Target, a YD repeat-containing protein from Eubacteriales (possibly a single domain of it): MKLIGYREANFRPDNGKGEEIKGYMIYLGNEIDPRRGGGMEAERQYLTQSKIDREGISLPELCGKDVNVYYNRYGKIASIRPMDD

Starting design, a 92-residue minibinder: GEEIEEIVTFFANRKDSPNTKEFILVYKTKSGKYRAAKVTVKNGKIEKFNVLSFDEPKGTLIAMVSELADDLGFDFKDSSISLEEFKKYVAQ

Computed backbone of the complex, before any changes:
Amino acid sequence: MKLIGYREANFRPDNGKGEEIKGYMIYLGNEIDPRRGGGMEAERQYLTQSKIDREGISLPELCGKDVNVYYNRYGKIASIRPMDD
Amino acid sequence: GEEIEEIVTFFANRKDSPNTKEFILVYKTKSGKYRAAKVTVKNGKIEKFNVLSFDEPKGTLIAMVSELADDLGFDFKDSSISLEEFKKYVAQ
Repeated sequence: MKLIGYREANFRPDNGKGEEIKGYMIYLGNEIDPRRGGGMEAERQYLTQSKIDREGISLPELCGKDVNVYYNRYGKIASIRPMDD
Repeated sequence: GEEIEEIVTFFANRKDSPNTKEFILVYKTKSGKYRAAKVTVKNGKIEKFNVLSFDEPKGTLIAMVSELADDLGFDFKDSSISLEEFKKYVAQ
């Protein structure tokens, strides 16, 4: 699985009254078997900044690279790490 | 804010006190916008309604709120209910 990209997606109070909750939309891809189609199958996920900080995820370093995605028991992303090497 | 047309989905904090409950929800306004809010209910009455976000597409906002709810320990409860139905739910 490859980290295709990421962008800020924050929860912000209307008119700026309250605590901002930071996070990122991330875009992940898997190559499609060229005998069955072409390009990449893409998916979209959201990570809170709290989860990014807790798990030591570096989206700038991972972007454009192959990654391993780990899921918790609720099927949500627990962590993302480089695919070695 | 804008009047609520529909509660698209809502999540309830797993950690309740006897008289205080918290919710995170996505709602549609009568003007067709989608927003997220954190709602505090005390003794069956909405005490706080804190708008958290605006201007994301419906699907994106649902994905954001679903992940936020999981991160903060909130459980999914229901979707596609009216504001009146939500008020009845929290008044119990």

The site was a face of the target's β-sheet, where A9, F11, M25 and Y46 lay near the loop residue I21. Charged side chains ringed it, including R7, R12, D14, R44, K51, R54 and K76. The binder covered it with its first helix and neighboring strands.

All structures and binding outcomes described here came from computational prediction, not experiment. Each step mutated the template, the best design up to that point, and was judged against it. Mutated positions always belong to the binder.

Step 1 changed M to H at position 64, where the helical methionine had rested against target A9, F11, M25 and Y46. The variant was a much poorer predicted binder and was dropped. No reliable binding mode emerged, perhaps because a rigid, polar ring could not fill this hydrophobic patch as flexible methionine had.

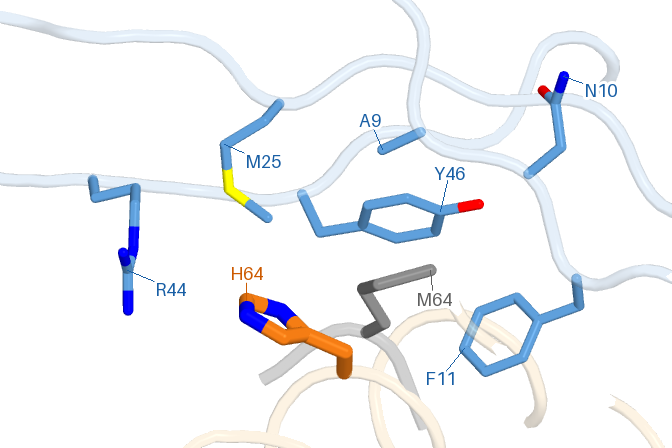
M to H at position 64 near target A9, F11, M25 and Y46, with the old side chain gray, the new one orange and target residues blue. In every panel, a dashed line is a polar contact in that particular model; the description keeps to bonds found in a majority of the models.

Step 2 changed E to I at position 67. The glutamate had lain against target Y46 and formed a salt bridge with target K51. The predicted effect was strongly negative, so the template stood. The binder could not be placed with confidence; isoleucine, branched close to the backbone, may have fitted this helical position badly.

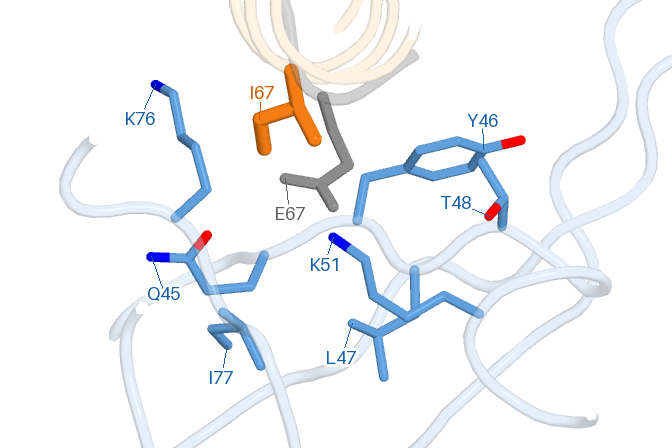
E to I at position 67, with target Y46, K51, K76 and I77.

Step 3 combined L to F at position 52, A to I at 63 and D to E at 75. The leucine had contacted target F11, the alanine had only grazed target Y46, and the aspartate had no consistent partner. The set was predicted to stabilize the complex greatly and became the template. Binder F52 reached target F11, R12 and I21, and binder I63 met target M25, R44 and Q45, while binder E75 stayed out of contact. The larger hydrophobic side chains probably filled spare room, though their contributions were not separated.

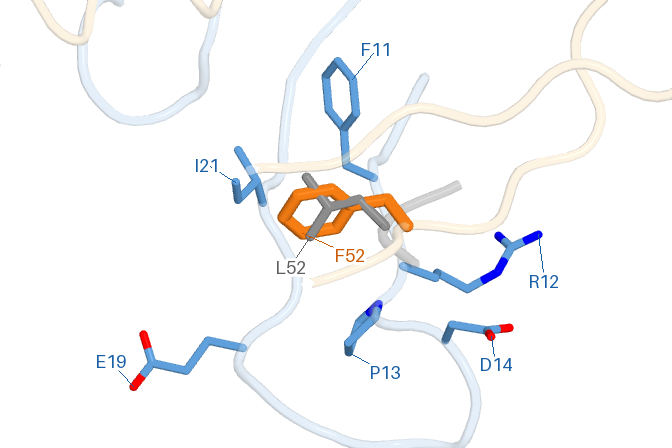
L to F at position 52, with target F11, R12 and I21.

Step 4 made S to E at position 53, I to F at 63 and E to K at 67. The serine had shared a backbone hydrogen bond with target R12, the isoleucine had contacted target M25, R44 and Q45, and the glutamate target Y46, K51 and K76. This much poorer predicted binder was set aside. Binder E53 kept its backbone bond but approached the like-charged target D14, and binder F63 kept the same neighbors. Binder K67 hydrogen-bonded to target Q45 but lost the salt bridge. A positive charge near the target's lysines, or a bulky ring at 63, may have been responsible.

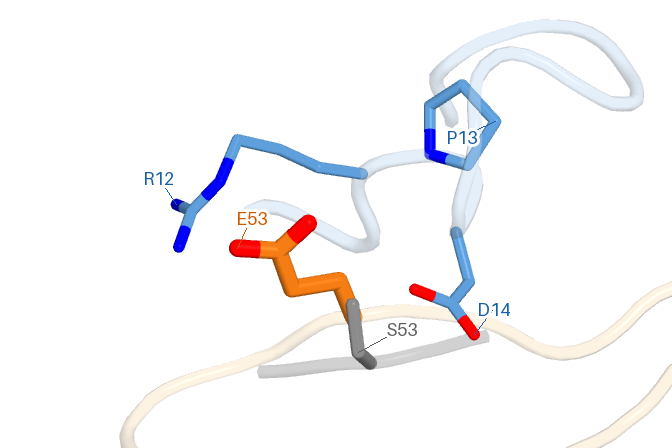
S to E at position 53, with target R12, P13 and D14.

Step 5 shortened E to D at position 67, beside target Y46, K51 and K76. The predicted effect was neutral, and glutamate was retained. Aspartate still touched target Y46 and hydrogen-bonded to its backbone, but no longer reached either lysine. The salt bridge therefore appeared dispensable, or at least replaceable.

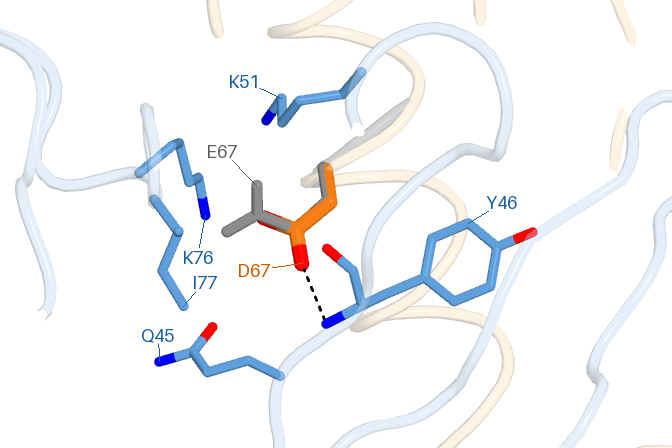
E to D at position 67, with target Y46, K51 and K76.

Step 6 changed V to K at position 51, a strand residue that had touched target D14 and hydrogen-bonded to it backbone to backbone. The result was a better predicted binder and the next template. Lysine kept both interactions, and binder F54 gained contact with target F11. A positive charge near the aspartate plausibly helped, although no salt bridge was seen.

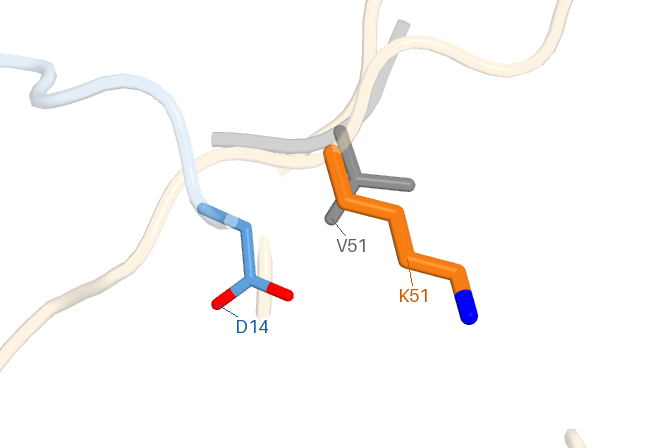
V to K at position 51, with target D14.

Step 7 changed F to K at position 76, a strand position with no lasting hold on the target. Predicted binding was essentially unchanged, and the mutation was not carried forward. The lysine also found no partner, which probably explained the indifference.

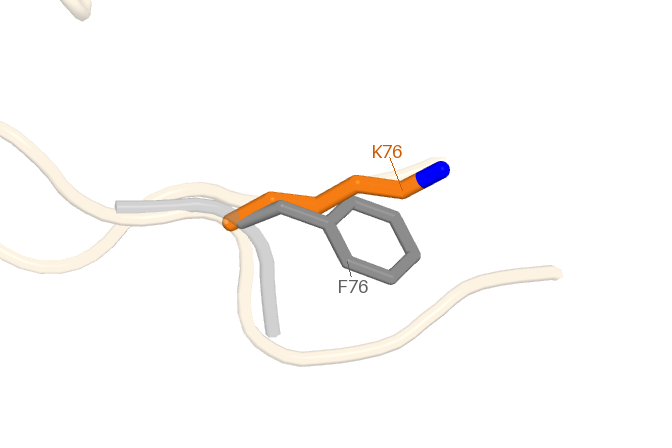
F to K at position 76, with no target residue near enough to draw.

Step 8 introduced K to G at position 51, F to M at 54, T to V at 60 and V to F at 65. The lysine had lain against target D14, and residues 54 and 65 against target F11; the threonine had touched target M25 and hydrogen-bonded to target R44. Together they were predicted to destabilize the complex severely and were discarded. Glycine kept only the backbone bond, valine lost the bond to R44, and the new residues at 54 and 65 still met F11. Either loss, or crowding by the ring at 65, could have contributed.

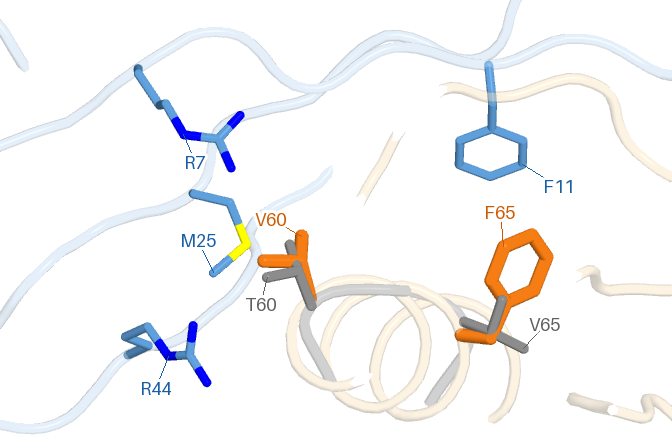
T to V at position 60 and V to F at 65, with target F11, M25 and R44.

Step 9 brought together D to S at position 16, S to E at 53, F to V at 54 and E to L at 67. The aspartate had no regular partner, the serine had contacted target R12 and D14, the phenylalanine target F11, and the glutamate target Y46 and K76. The predicted effect was positive, and the variant became the template. Binder L67 lay against target Y46 and I77, binder V54 still met target F11, and binder S16 remained unengaged. Binder E53 rested along target R12 despite the nearby negative charge of D14. No mutation was isolated, but leucine, which suits helices better than the isoleucine of step 2, may have improved hydrophobic packing.

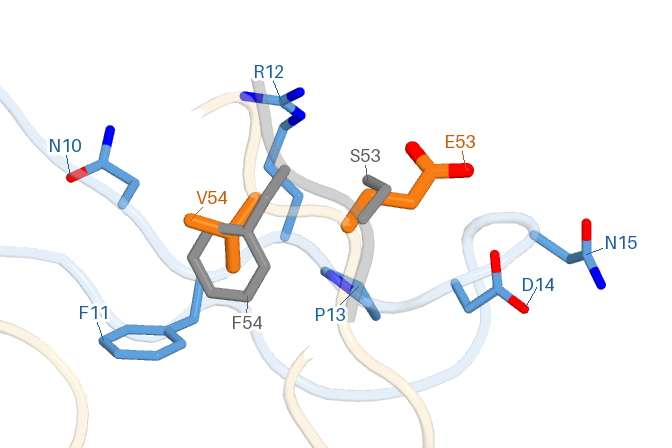
S to E at position 53 and F to V at 54, with target F11, R12 and D14.

Step 10 changed F to E at position 52, I to A at 63 and M to D at 64. The old side chains had together covered target A9, N10, F11, I21, M25, R44, Q45 and Y46. A far poorer predicted binder resulted, and the template was kept. No dependable complex was modelled, as might be expected from putting acids on a hydrophobic surface while shrinking a neighbor.

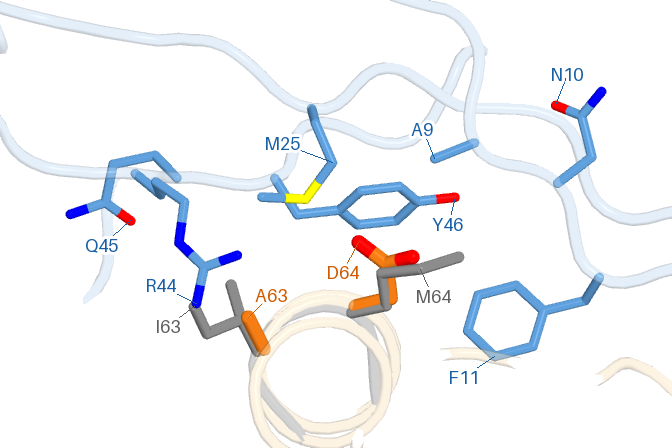
M to D at position 64 and I to A at 63, overlaid on the template's pose, with target F11, M25 and Y46.

Step 11 made F to Q at position 52, E to L at 53, G to L at 59 and D to V at 71. The phenylalanine had contacted target F11 and I21, the glutamate target R12 and D14, and the glycine had just brushed target R44. The aspartate had a hydrogen bond to target T48 and a salt bridge to target R54. The predicted effect was sharply negative, and nothing was kept. The binder's position was uncertain, possibly because both an aromatic contact and a charge pair had been removed.

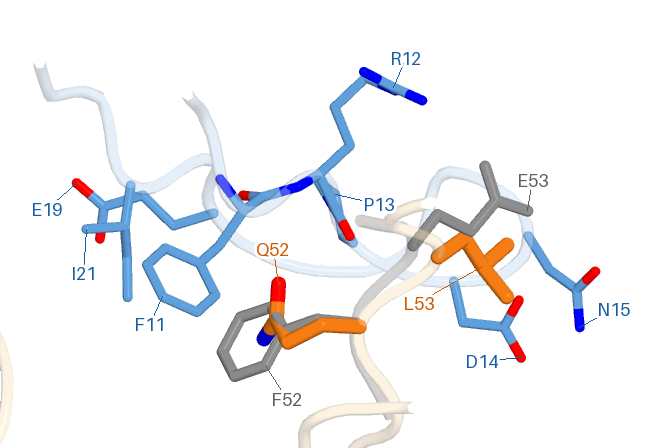
E to L at position 53 and F to Q at 52, overlaid on the template's pose, with target F11, R12, D14 and I21.

Step 12 tried F to S at position 52, E to S at 53, I to A at 63 and D to L at 71. These residues had spanned the site, from target F11 and R12 through M25 to T48 and R54. The combination was predicted to destabilize the complex greatly and was rejected. It gave no trustworthy arrangement. Serine at 53 and alanine at 63 had both occurred in earlier templates, so suspicion fell more on positions 52 and 71.

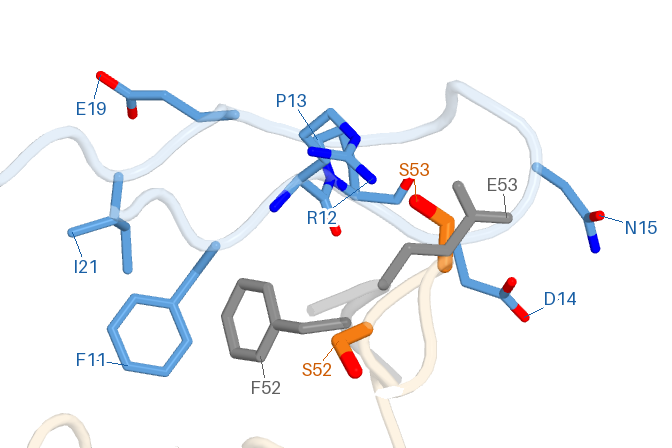
E to S at position 53 and F to S at 52, overlaid on the template's pose, with target F11, R12 and I21.

Step 13 combined E to D at position 56, I to L at 63, M to F at 64 and L to P at 67. The glutamate had paired with target R7, and the helical residues had covered a stretch including target F11, M25, Y46 and I77. The template stayed, as this was a much poorer predicted binder. No convincing complex was found. Proline may have disrupted the helix, though the other mutations could not be cleared.

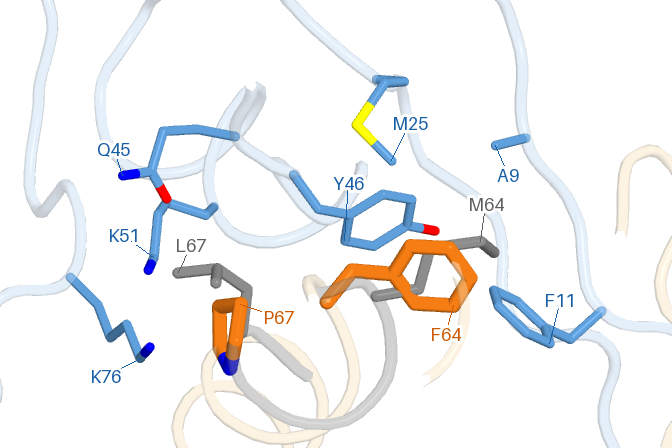
M to F at position 64 and L to P at 67, with target F11, M25 and Y46.

Step 14 changed E to R at position 53, E to M at 56 and V to I at 65, which had contacted target R12 and D14, R7, and F11, respectively. The predicted effect was large and negative, and the variant was abandoned. Its placement was unreliable. Removing acids beside the target's arginines, and adding an arginine there, probably worsened the charge match.

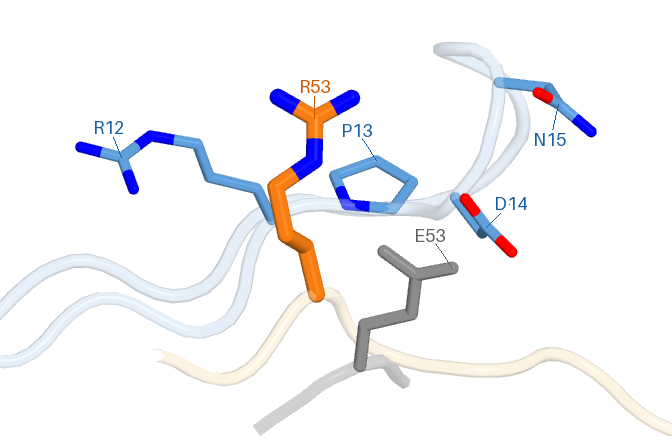
E to R at position 53, with target R12 and D14.

Step 15 changed only D to Y at position 71, which had engaged target T48, K51 and R54. The mutation was predicted to destabilize the complex markedly and was not adopted. Tyrosine kept a hydrogen bond to T48 and reached target Y46, but the salt bridge to R54 disappeared. Binder A36 and T60 also lost contact with target F11 and M25, respectively. This basic corner apparently preferred a small acid to a large ring.

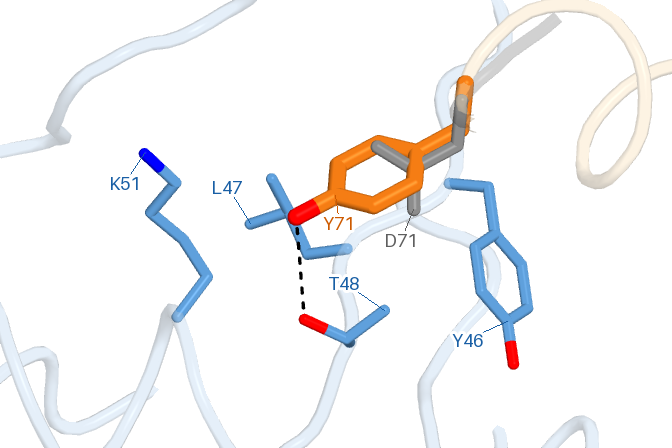
D to Y at position 71, with the old binder overlaid on the new pose, near target Y46, T48 and K51.

Step 16 introduced V to F at position 54, I to W at 63 and D to Y at 70. The valine had touched target F11, the isoleucine target M25, R44 and Q45, and the aspartate target K51, N72 and K76. This far poorer predicted binder left the template unchanged. No binding mode could be trusted. Phenylalanine at 54 had been tolerated earlier, so the bulk of tryptophan or the loss of the aspartate's salt bridge to K51 seemed likelier causes.

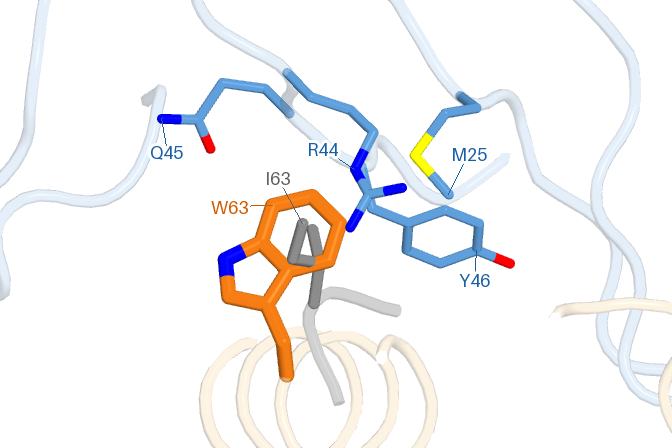
I to W at position 63, with target M25, R44 and Q45.

Step 17 made F to L at position 52, E to R at 53 and D to E at 55. The first had contacted target F11 and I21, the second target R12 and D14, and the third nothing consistently. The predicted effect was strongly negative, and the mutations were dropped. The model settled on no credible complex. Reduced coverage of the hydrophobic patch and repulsion from R12 may both have played a part.

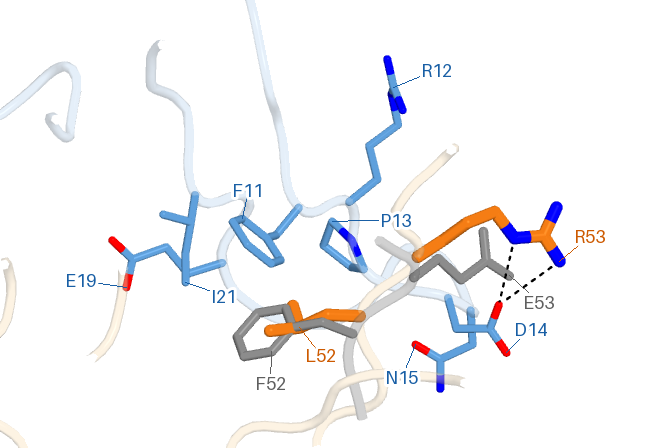
E to R at position 53 and F to L at 52, with target F11, R12 and I21.

The best design was the template from step 9, which also carried the mutations of steps 3 and 6. It was a far better predicted binder than the start, with a confidently modelled interface.

Final sequence: GEEIEEIVTFFANRKSSPNTKEFILVYKTKSGKYRAAKVTVKNGKIEKFNKFEVDEPKGTLIIMVSLLADDLGFEFKDSSISLEEFKKYVAQ

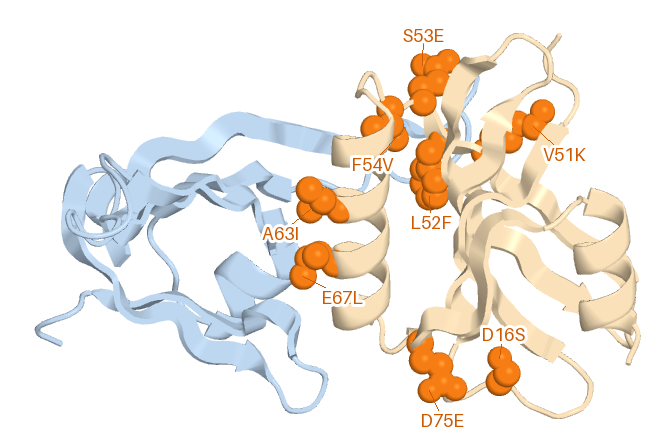
The whole final complex, with the target pale blue, the binder pale orange and side chains differing from the start as orange spheres.

Overall, the predictions favored a closely fitted hydrophobic center over target F11, I21, M25 and Y46. Binder M64 lay at its heart, with an aromatic residue at 52, isoleucine at 63, leucines at 67 and 68, and valines at 54 and 65. Along the edge, binder positions 51 and 53 bonded to the backbone of target D14 and R12, with lysine favored at 51. The basic rim was met by binder E56 at target R7, binder D70 at target K51 and binder D71 at target R54, while binder T60 hydrogen-bonded to target R44.

Single mutations argued against histidine at 64, isoleucine at 67 and tyrosine at 71. Less certainly, because they were tested only in combination, the predictions disfavored polar residues at 52, arginine at 53, aromatic rings at 63, proline in the helix and removal of the acids at 56 and 70.